# Designing a minibinder for a Streptomycetaceae CdiI immunity protein domain

How does a small helical protein cover nonpolar patches that lie among acidic side chains? Burying hydrocarbon is generally favorable, but stripping water from a carboxylate is costly unless a polar partner takes its place. This site on a CdiI immunity protein domain-containing protein from Streptomycetaceae presents both demands.

Target sequence: MTPAYSSLTRALADALVDVAWFIDGADDEQMDPDDAVKALEGIGATLGRLSHDQRSELLGVLGAMAEAEGDAVRREFLSAFPGTSDFSMSDRLSREVQRQT

Starting binder, 88 residues: SEERERLKRAAREALIKLYAEYGSKITYPQFRREVLRILGIGEDEEISEETARLMIRMYKAFKNILRKEPGLSLDEVIEKAFEEVFNQ

The two are predicted to dock like this:
Amino acid sequence: MTPAYSSLTRALADALVDVAWFIDGADDEQMDPDDAVKALEGIGATLGRLSHDQRSELLGVLGAMAEAEGDAVRREFLSAFPGTSDFSMSDRLSREVQRQT
Amino acid sequence: SEERERLKRAAREALIKLYAEYGSKITYPQFRREVLRILGIGEDEEISEETARLMIRMYKAFKNILRKEPGLSLDEVIEKAFEEVFNQ
Repeated sequence: MTPAYSSLTRALADALVDVAWFIDGADDEQMDPDDAVKALEGIGATLGRLSHDQRSELLGVLGAMAEAEGDAVRREFLSAFPGTSDFSMSDRLSREVQRQT
Repeated sequence: SEERERLKRAAREALIKLYAEYGSKITYPQFRREVLRILGIGEDEEISEETARLMIRMYKAFKNILRKEPGLSLDEVIEKAFEEVFNQ
């Protein structure tokens, strides 16, 4: 028997992104705005608590998902979702002095 | 409050910049990232639940008004969105 995903982490990331994608795109007729706010806030708070190593693992998974994504808008969402590009730029800026040698 | 006014100015700047680049295809992660960048808040810094809630509300109101009232200018959409969020 062959699992559908290469890893549990990839499967959970796919599910998380699908939910976040729906919430991001939902208008107030599709989803109560207060519920959307709570859901997005909760996702951000949970991901903000990841360790450095856990965040790095997630960013790798999201990067692979973005490379495989055929839809340009969704690819951009993945690239910015919880800071794949933002984390990399923030990390570069935080360590700019150390890196500039 | 001063905090809320600073947040409003950062959000306005973020929406103007992102709209110029992406039009109506802005996503919440892009908005959040840009607002935090303008505020000088790092990825590792905690933001209050209230700040996070306000950012999401501003974003959703902006997208909703942009879709529902295509005749408004960008400035008008932003002003109306912020009125919905902060004048409640």

Binder helix 2 and the loop before it meet target F77 and A80. Helix 3 lies over target V37 and L40, among the acids D24, D27, D34 and E41.

All structures here come from a model, and all binding effects are computed from them rather than measured. Each trial makes one or more replacements in the incumbent, the best binder so far, and is compared with it.

## Trial 1: P29→I + E43→W

Binder P29 in helix 2 rests against target F77 and A80, while loop residue E43 has no steady partner. What do isoleucine and tryptophan do here?

Predicted affinity falls sharply. No reliable pose emerges, so the new contacts are unknown. Proline's compact ring may fit where a branched chain cannot, but the two replacements are not separated.

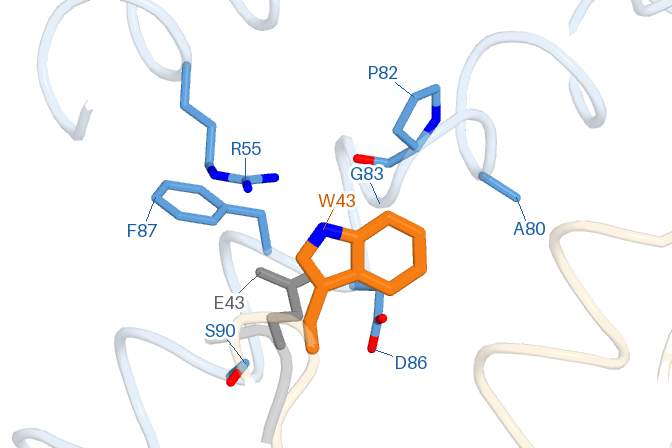
E43→W laid onto the earlier pose, with the old side chain gray, the new one orange and target residues, including R55, D86 and F87, blue. Throughout, dashed lines are the polar contacts of just the one model drawn; the text follows the consensus of the predictions, so the two can differ.

## Trial 2: T27→F + R33→L

The binder's loop residue T27 touches target F77, and its helix 2 residue R33 touches target A80. Do these nonpolar partners prefer phenylalanine and leucine?

The variant is predicted to bind far more weakly and cannot be placed with confidence. Crowding at position 27 or the loss of a positive charge near an acidic surface could be responsible.

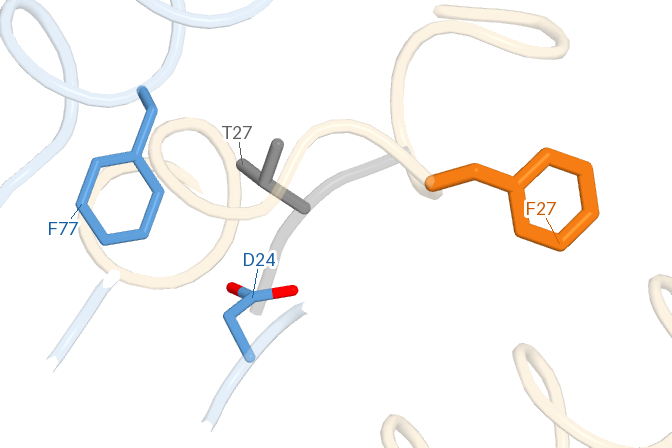
T27→F laid onto the earlier pose, with target D24 and F77.

## Trial 3: Y59→W + K60→S

On binder helix 3, Y59 hydrogen-bonds to target D24, and K60 to the backbone of target I23, D24 and A26. Can tryptophan and serine stand in?

The modelled interaction gets much weaker, with no dependable pose. Tryptophan lacks tyrosine's hydroxyl and serine lacks lysine's reach, so either may break this polar network.

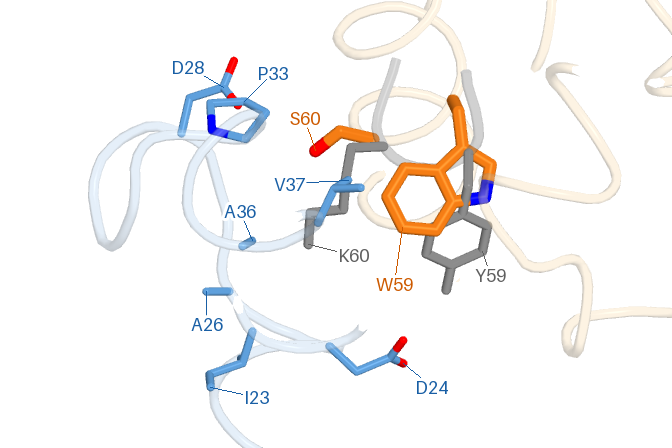
Y59→W + K60→S, with target I23, D24 and A26.

## Trial 4: I56→L

Binder I56, also on helix 3, lies against target V37 and L40. Does moving its branch point matter?

Predicted affinity rises, and L56 is carried forward. Leucine meets target A36 and V37. Binder D44 and R53 gain salt bridges to target R55 and D34, respectively, while binder R67 loses its bridge to target D27. Since the two side chains are isomers, shape or leucine's greater preference for helices is the likely cause.

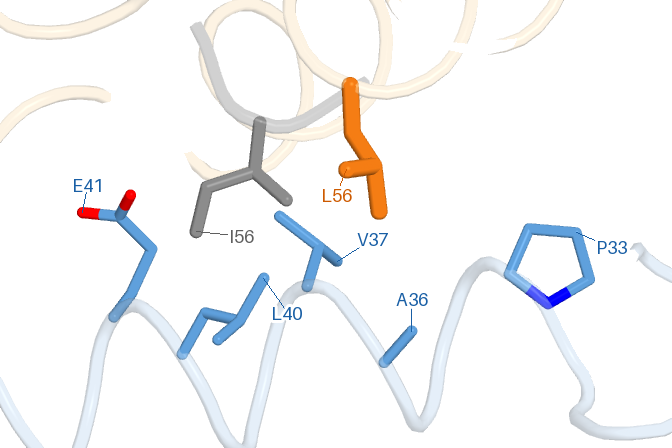
I56→L, with target A36, V37 and L40.

## Trial 5: T27→Y + I47→Y

In the binder's loops, T27 contacts target F77 and I47 only grazes target E41. What happens with tyrosine at both?

The pair is predicted to be deleterious. In a shifted pose, Y27 meets target V73 and F77, and Y47 brushes target M89. Binder Y22, Y28 and R32 lose their respective contacts with target E76, L40 and E41, which probably outweighs the local gain.

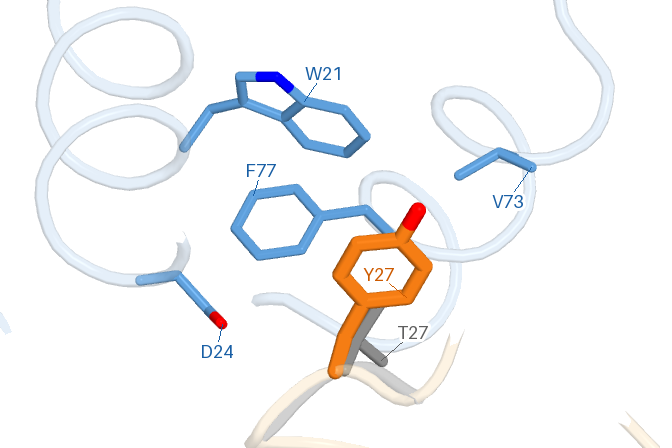
T27→Y, with the old binder laid onto the new pose beside target V73 and F77.

## Trial 6: Y22→F + R32→N + R53→K + L56→F

Binder Y22 in helix 1 touches target E76, and binder L56 covers target A36 and V37. Binder R32 (helix 2) and R53 (helix 3) form salt bridges with target E41 and D34, respectively. How does replacing all four fare?

Predicted affinity drops steeply, and the binder finds no convincing placement. Disturbing two salt bridges while enlarging a packed side chain may be too much, though no single replacement can be blamed.

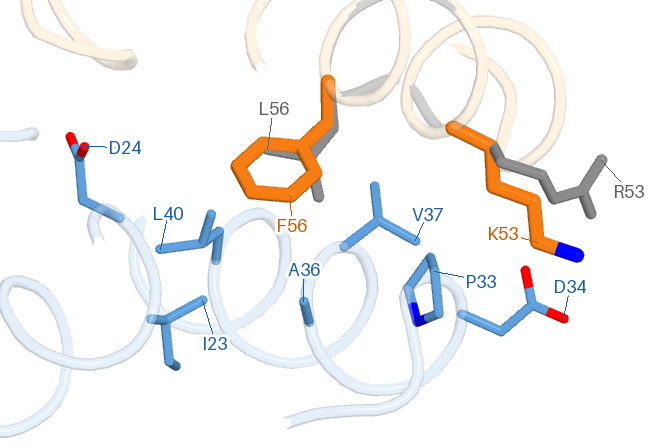
R53→K + L56→F laid onto the earlier pose, with target D34, A36 and V37.

## Trial 7: R32→N + D44→W + I47→K + R57→K

Binder R32 pairs with target E41. The binder's loop residue D44 pairs with target R55 but sits near the like charge of target D86. Binder I47 skims target E41, and binder R57 on helix 3 skims target P33 and D34. What follows from this redistribution of charge?

The modelled interaction gets stronger, and all four replacements are kept. The pose shifts: N32 hydrogen-bonds to the backbone of target G83 and touches target T84, W44 lies against target D86, and K57 against target V37. K47 has no steady partner.

Binder P29 also reaches target F81, and binder R53 takes over the bridge to target E41, although binder Y22, Y28 and R33 lose contacts. Better seating and relief of charge repulsion are plausible reasons, but the credit belongs to the set.

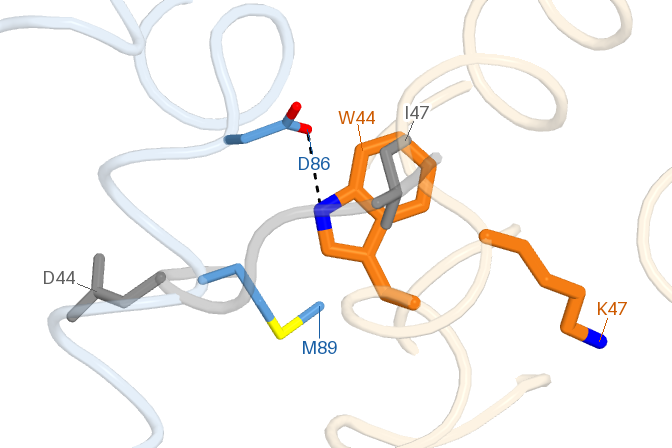
D44→W + I47→K, with the old binder laid onto the new pose and target D86 and M89 drawn.

## Trial 8: T27→P

Binder T27 still leans on target F77. How does its loop respond to a rigid proline?

This variant is predicted to bind much more weakly. P27 keeps the F77 contact, but the pose moves: binder Y22 and Q30 engage target E76, while binder N64 loses its hydrogen bond to the backbone of target D28. Proline may distort the approach to helix 2, though the contacts alone do not explain so large a loss.

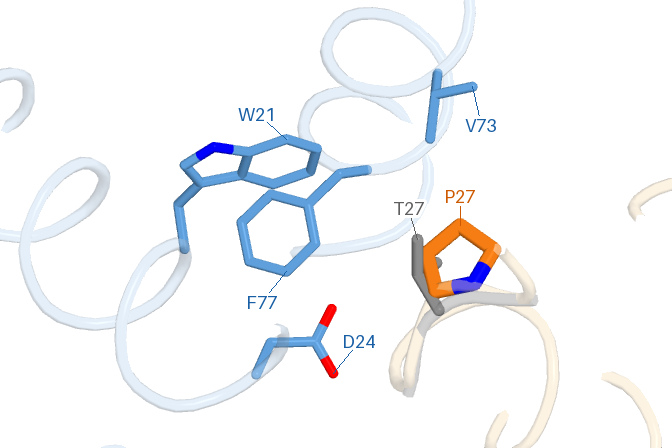
T27→P, with target W21, D24, V73 and F77.

## Trial 9: A11→G + L56→F

Binder A11 in helix 1 makes no steady target contact, while binder L56 now touches target V37, L40 and E41. What comes of shrinking one and enlarging the other?

Predicted affinity falls. F56 covers target A36, V37 and L40 in an altered pose. Binder Y28 and W44 gain packing, but binder R53 loses target E41 and binder K57 loses target V37. The ring may displace helix 3, and glycine may destabilize helix 1.

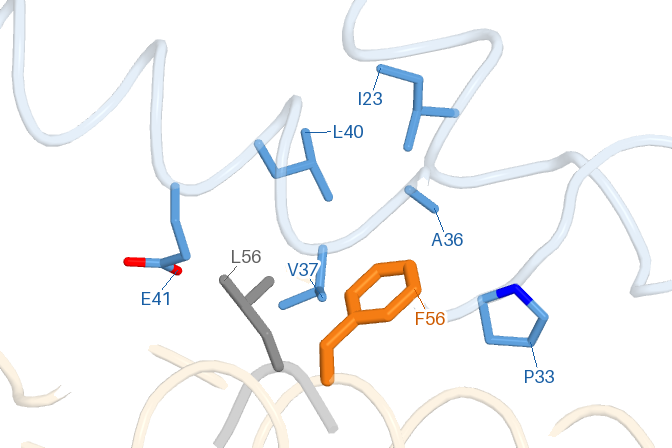
L56→F, with target A36, V37, L40 and E41.

## Trial 10: P29→V + K68→V

Binder P29 nestles among target F77, A80, F81 and T84, and K68 on binder helix 3 forms a salt bridge with target D28. Can valine serve at both positions?

The combination is predicted to be strongly deleterious and yields no trustworthy pose. Valine supplies neither proline's ring nor lysine's charge, and either loss could matter.

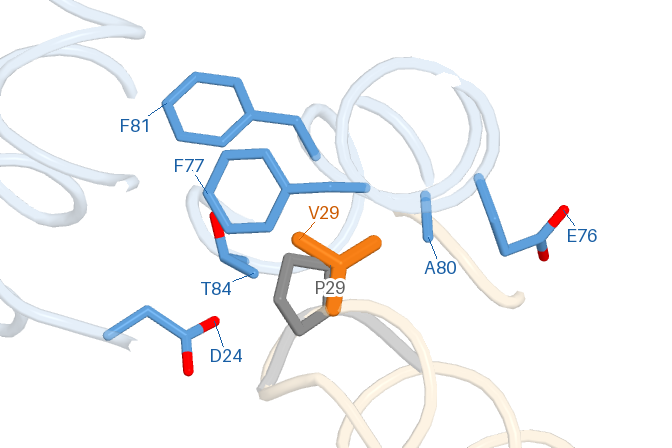
P29→V laid onto the earlier pose, with target F77, A80, F81 and T84.

## Trial 11: Y22→T + K60→V

Binder Y22 now lacks a steady partner, whereas binder K60 hydrogen-bonds to the backbone of target I23, D24 and A26. What is the effect of two shorter, branched side chains?

The design is predicted to bind more tightly and becomes the incumbent. T22 makes no steady contact, while V60 settles against target P33 and V37. The pose shifts, and binder R67 loses a salt bridge to target D27 that had re-formed.

Nonpolar packing may repay the lost hydrogen bonds, something the serine of trial 3 would do poorly. Neither trial isolates position 60, however.

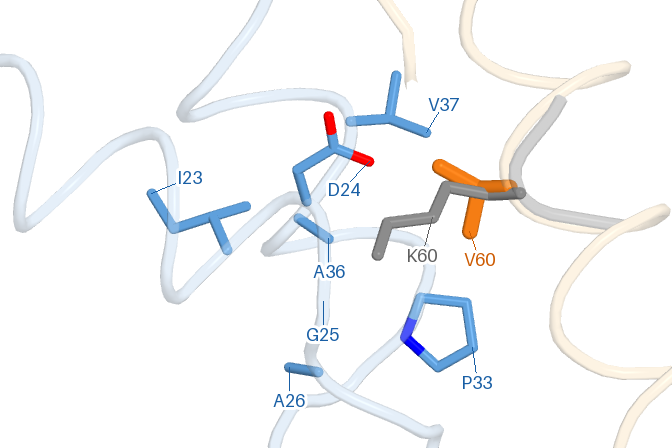
K60→V, with target I23, D24, A26, P33 and V37.

## Trial 12: T27→P

Binder T27 touches target F77 in this incumbent too. Does proline behave differently in the new background?

The modelled interaction again gets weaker, though less severely. P27 retains the F77 contact, and binder K63 gains hydrogen bonds to the backbone of target D24 and A26. These contacts do not explain the loss. Threonine just before a helix often caps it with its hydroxyl, a possible role that proline cannot fill.

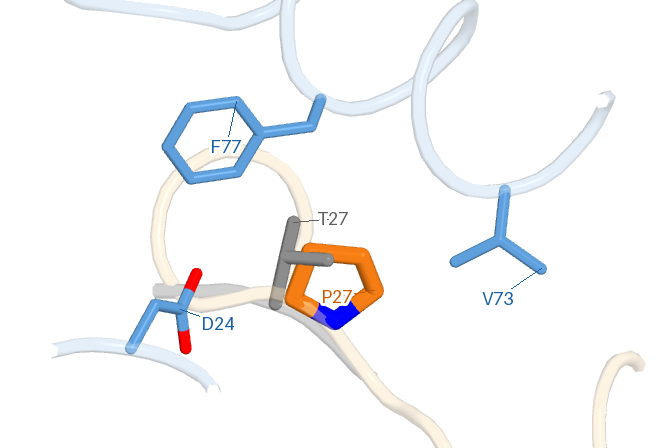
T27→P, with target D24, V73 and F77.

## Trial 13: W44→E

The binder's loop residue W44 now rests on target F87. What does exchanging its ring for a carboxylate do?

The replacement is predicted to be neutral, so the incumbent stays. E44 has no steady partner, which suggests that the tryptophan contact contributes little.

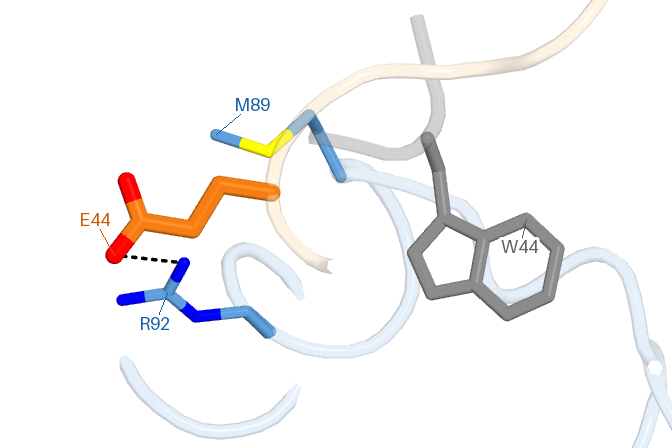
W44→E, with the old binder laid onto the new pose and target M89 and R92 drawn.

## Trial 14: P29→N + R67→H

Binder P29 contacts target F77, A80 and F81. On binder helix 3, R67 lies along target D27 and hydrogen-bonds to the backbone of target G25 and A26. How do asparagine and histidine compare?

Predicted affinity falls a long way, leaving the pose uncertain. Asparagine probably suits the nonpolar patch poorly, and histidine may not reach arginine's partners.

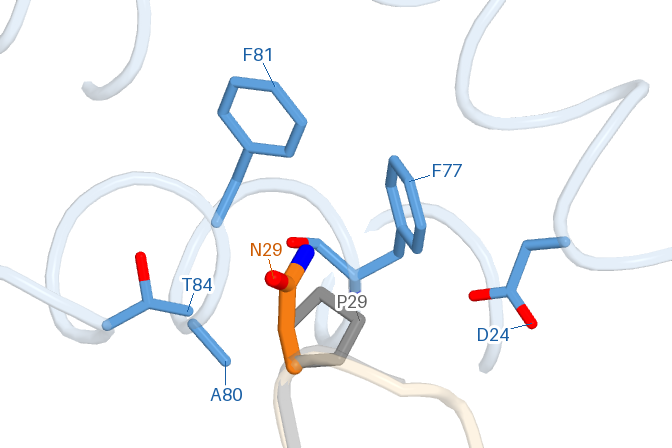
P29→N laid onto the earlier pose, with target F77, A80 and F81.

## Trial 15: T27→G + E45→K

Binder T27 sits against target F77, and binder E45, in another loop, just brushes target F87. What do added flexibility and a charge reversal bring?

The modelled interaction becomes far weaker, with no well-defined pose. Glycine offers neither side-chain packing nor a capping hydroxyl, which fits the earlier results at position 27, but E45→K may contribute too.

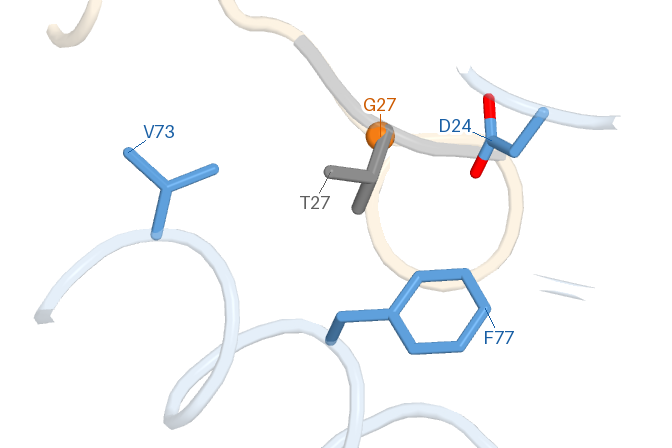
T27→G laid onto the earlier pose, with target D24, V73 and F77.

## Trial 16: K63→F + N64→R

On binder helix 3, K63 lightly touches target D24, and N64 hydrogen-bonds to the backbone of target D28. Do phenylalanine and arginine suit this acidic stretch?

Together they are predicted to be highly deleterious. The pose shifts, F63 finds no steady partner, and R64 touches target D28 without the hydrogen bond. Losing that bond and leaving a ring unpartnered may both be costly.

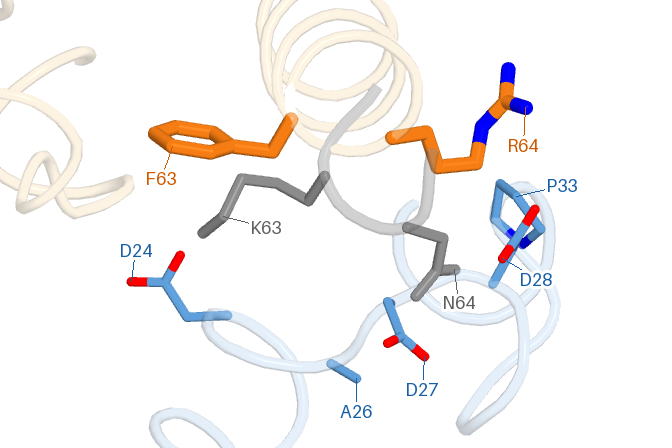
K63→F + N64→R, with target D24, D27 and D28.

## Trial 17: Q30→V + W44→E

Binder Q30 in helix 2 lies against target E76, and binder W44 against target F87. What happens when valine at 30 accompanies glutamate at 44?

Predicted affinity rises, and both replacements are carried forward. V30 keeps the E76 contact, E44 has no steady partner, and a shift in pose brings binder R33 onto target A80. Because W44→E alone is neutral in the same incumbent, Q30→V is the likely source of the gain, perhaps by letting helix 2 sit more snugly.

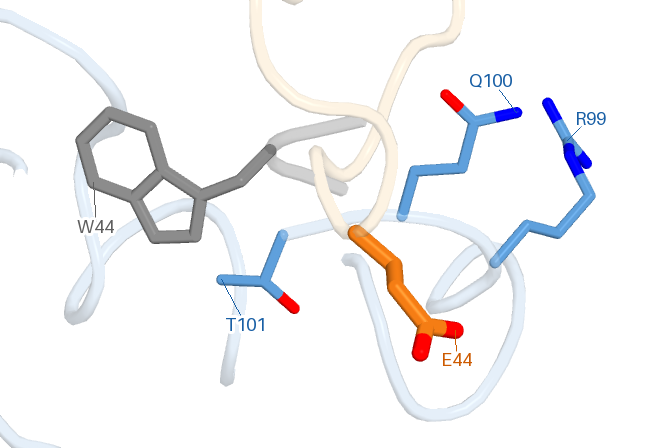
W44→E, with the old binder laid onto the new pose and target R99, Q100 and T101 drawn.

## Trial 18: G42→H + E44→N

Neither G42 nor E44 in the binder's loop holds a steady target contact. Do histidine and asparagine change anything?

Predicted affinity is essentially unchanged, and the incumbent remains. The pose shifts, but neither new residue finds a lasting partner, suggesting that these positions are peripheral.

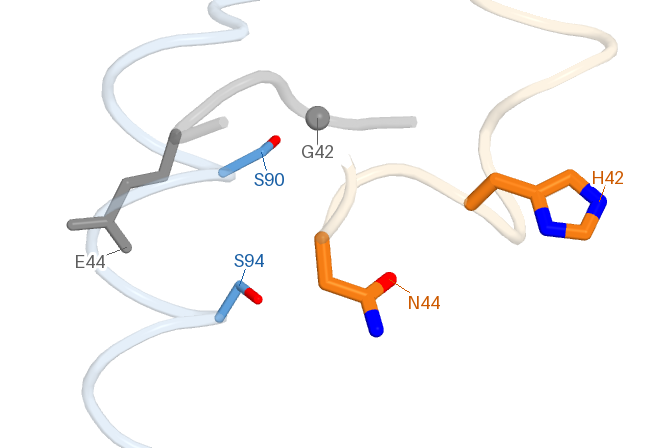
G42→H + E44→N, with the old binder laid onto the new pose and target S90 and S94 drawn.

## What this target wants from a binder

The best design comes from trial 17 and is predicted to bind far more tightly than the start. It carries Y22→T + Q30→V + R32→N + D44→E + I47→K + I56→L + R57→K + K60→V, and its interface is modelled with confidence.

Final sequence: SEERERLKRAAREALIKLYAETGSKITYPVFNREVLRILGIGEEEEKSEETARLMLKMYVAFKNILRKEPGLSLDEVIEKAFEEVFNQ

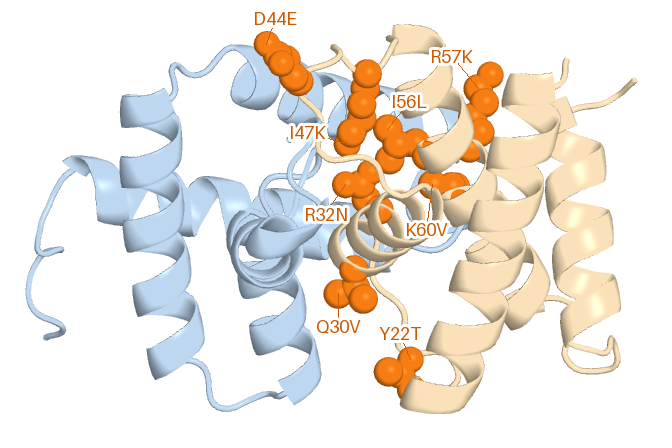
The final complex, with the target pale blue, the binder pale orange and side chains that differ from the start as orange spheres.

The predictions favor compact side chains over the nonpolar patches. Binder T27 meets target F77, and binder P29 covers target F77, A80 and F81, with binder V30 alongside on target E76. On helix 3, binder L56 and V60 together cover target P33, V37 and L40, helped by binder K57.

Around these patches, they favor well-placed charges and hydrogen bonds. Binder R33, R53 and K68 pair with target E76, E41 and D28, respectively. Binder Y59 and the backbone of binder Y28 hydrogen-bond to target D24, while binder N32, N64 and R67 bond to the target's backbone.

The predictions disfavor replacing binder T27 or P29, placing phenylalanine at 56 or 63, and disturbing the polar contacts at 59, 64, 67 and 68. Apart from T27→P, these cautions rest on combined replacements. Binder loop positions 42 and 44 appear tolerant, and an extra contact, there or elsewhere, does not by itself mean higher predicted affinity.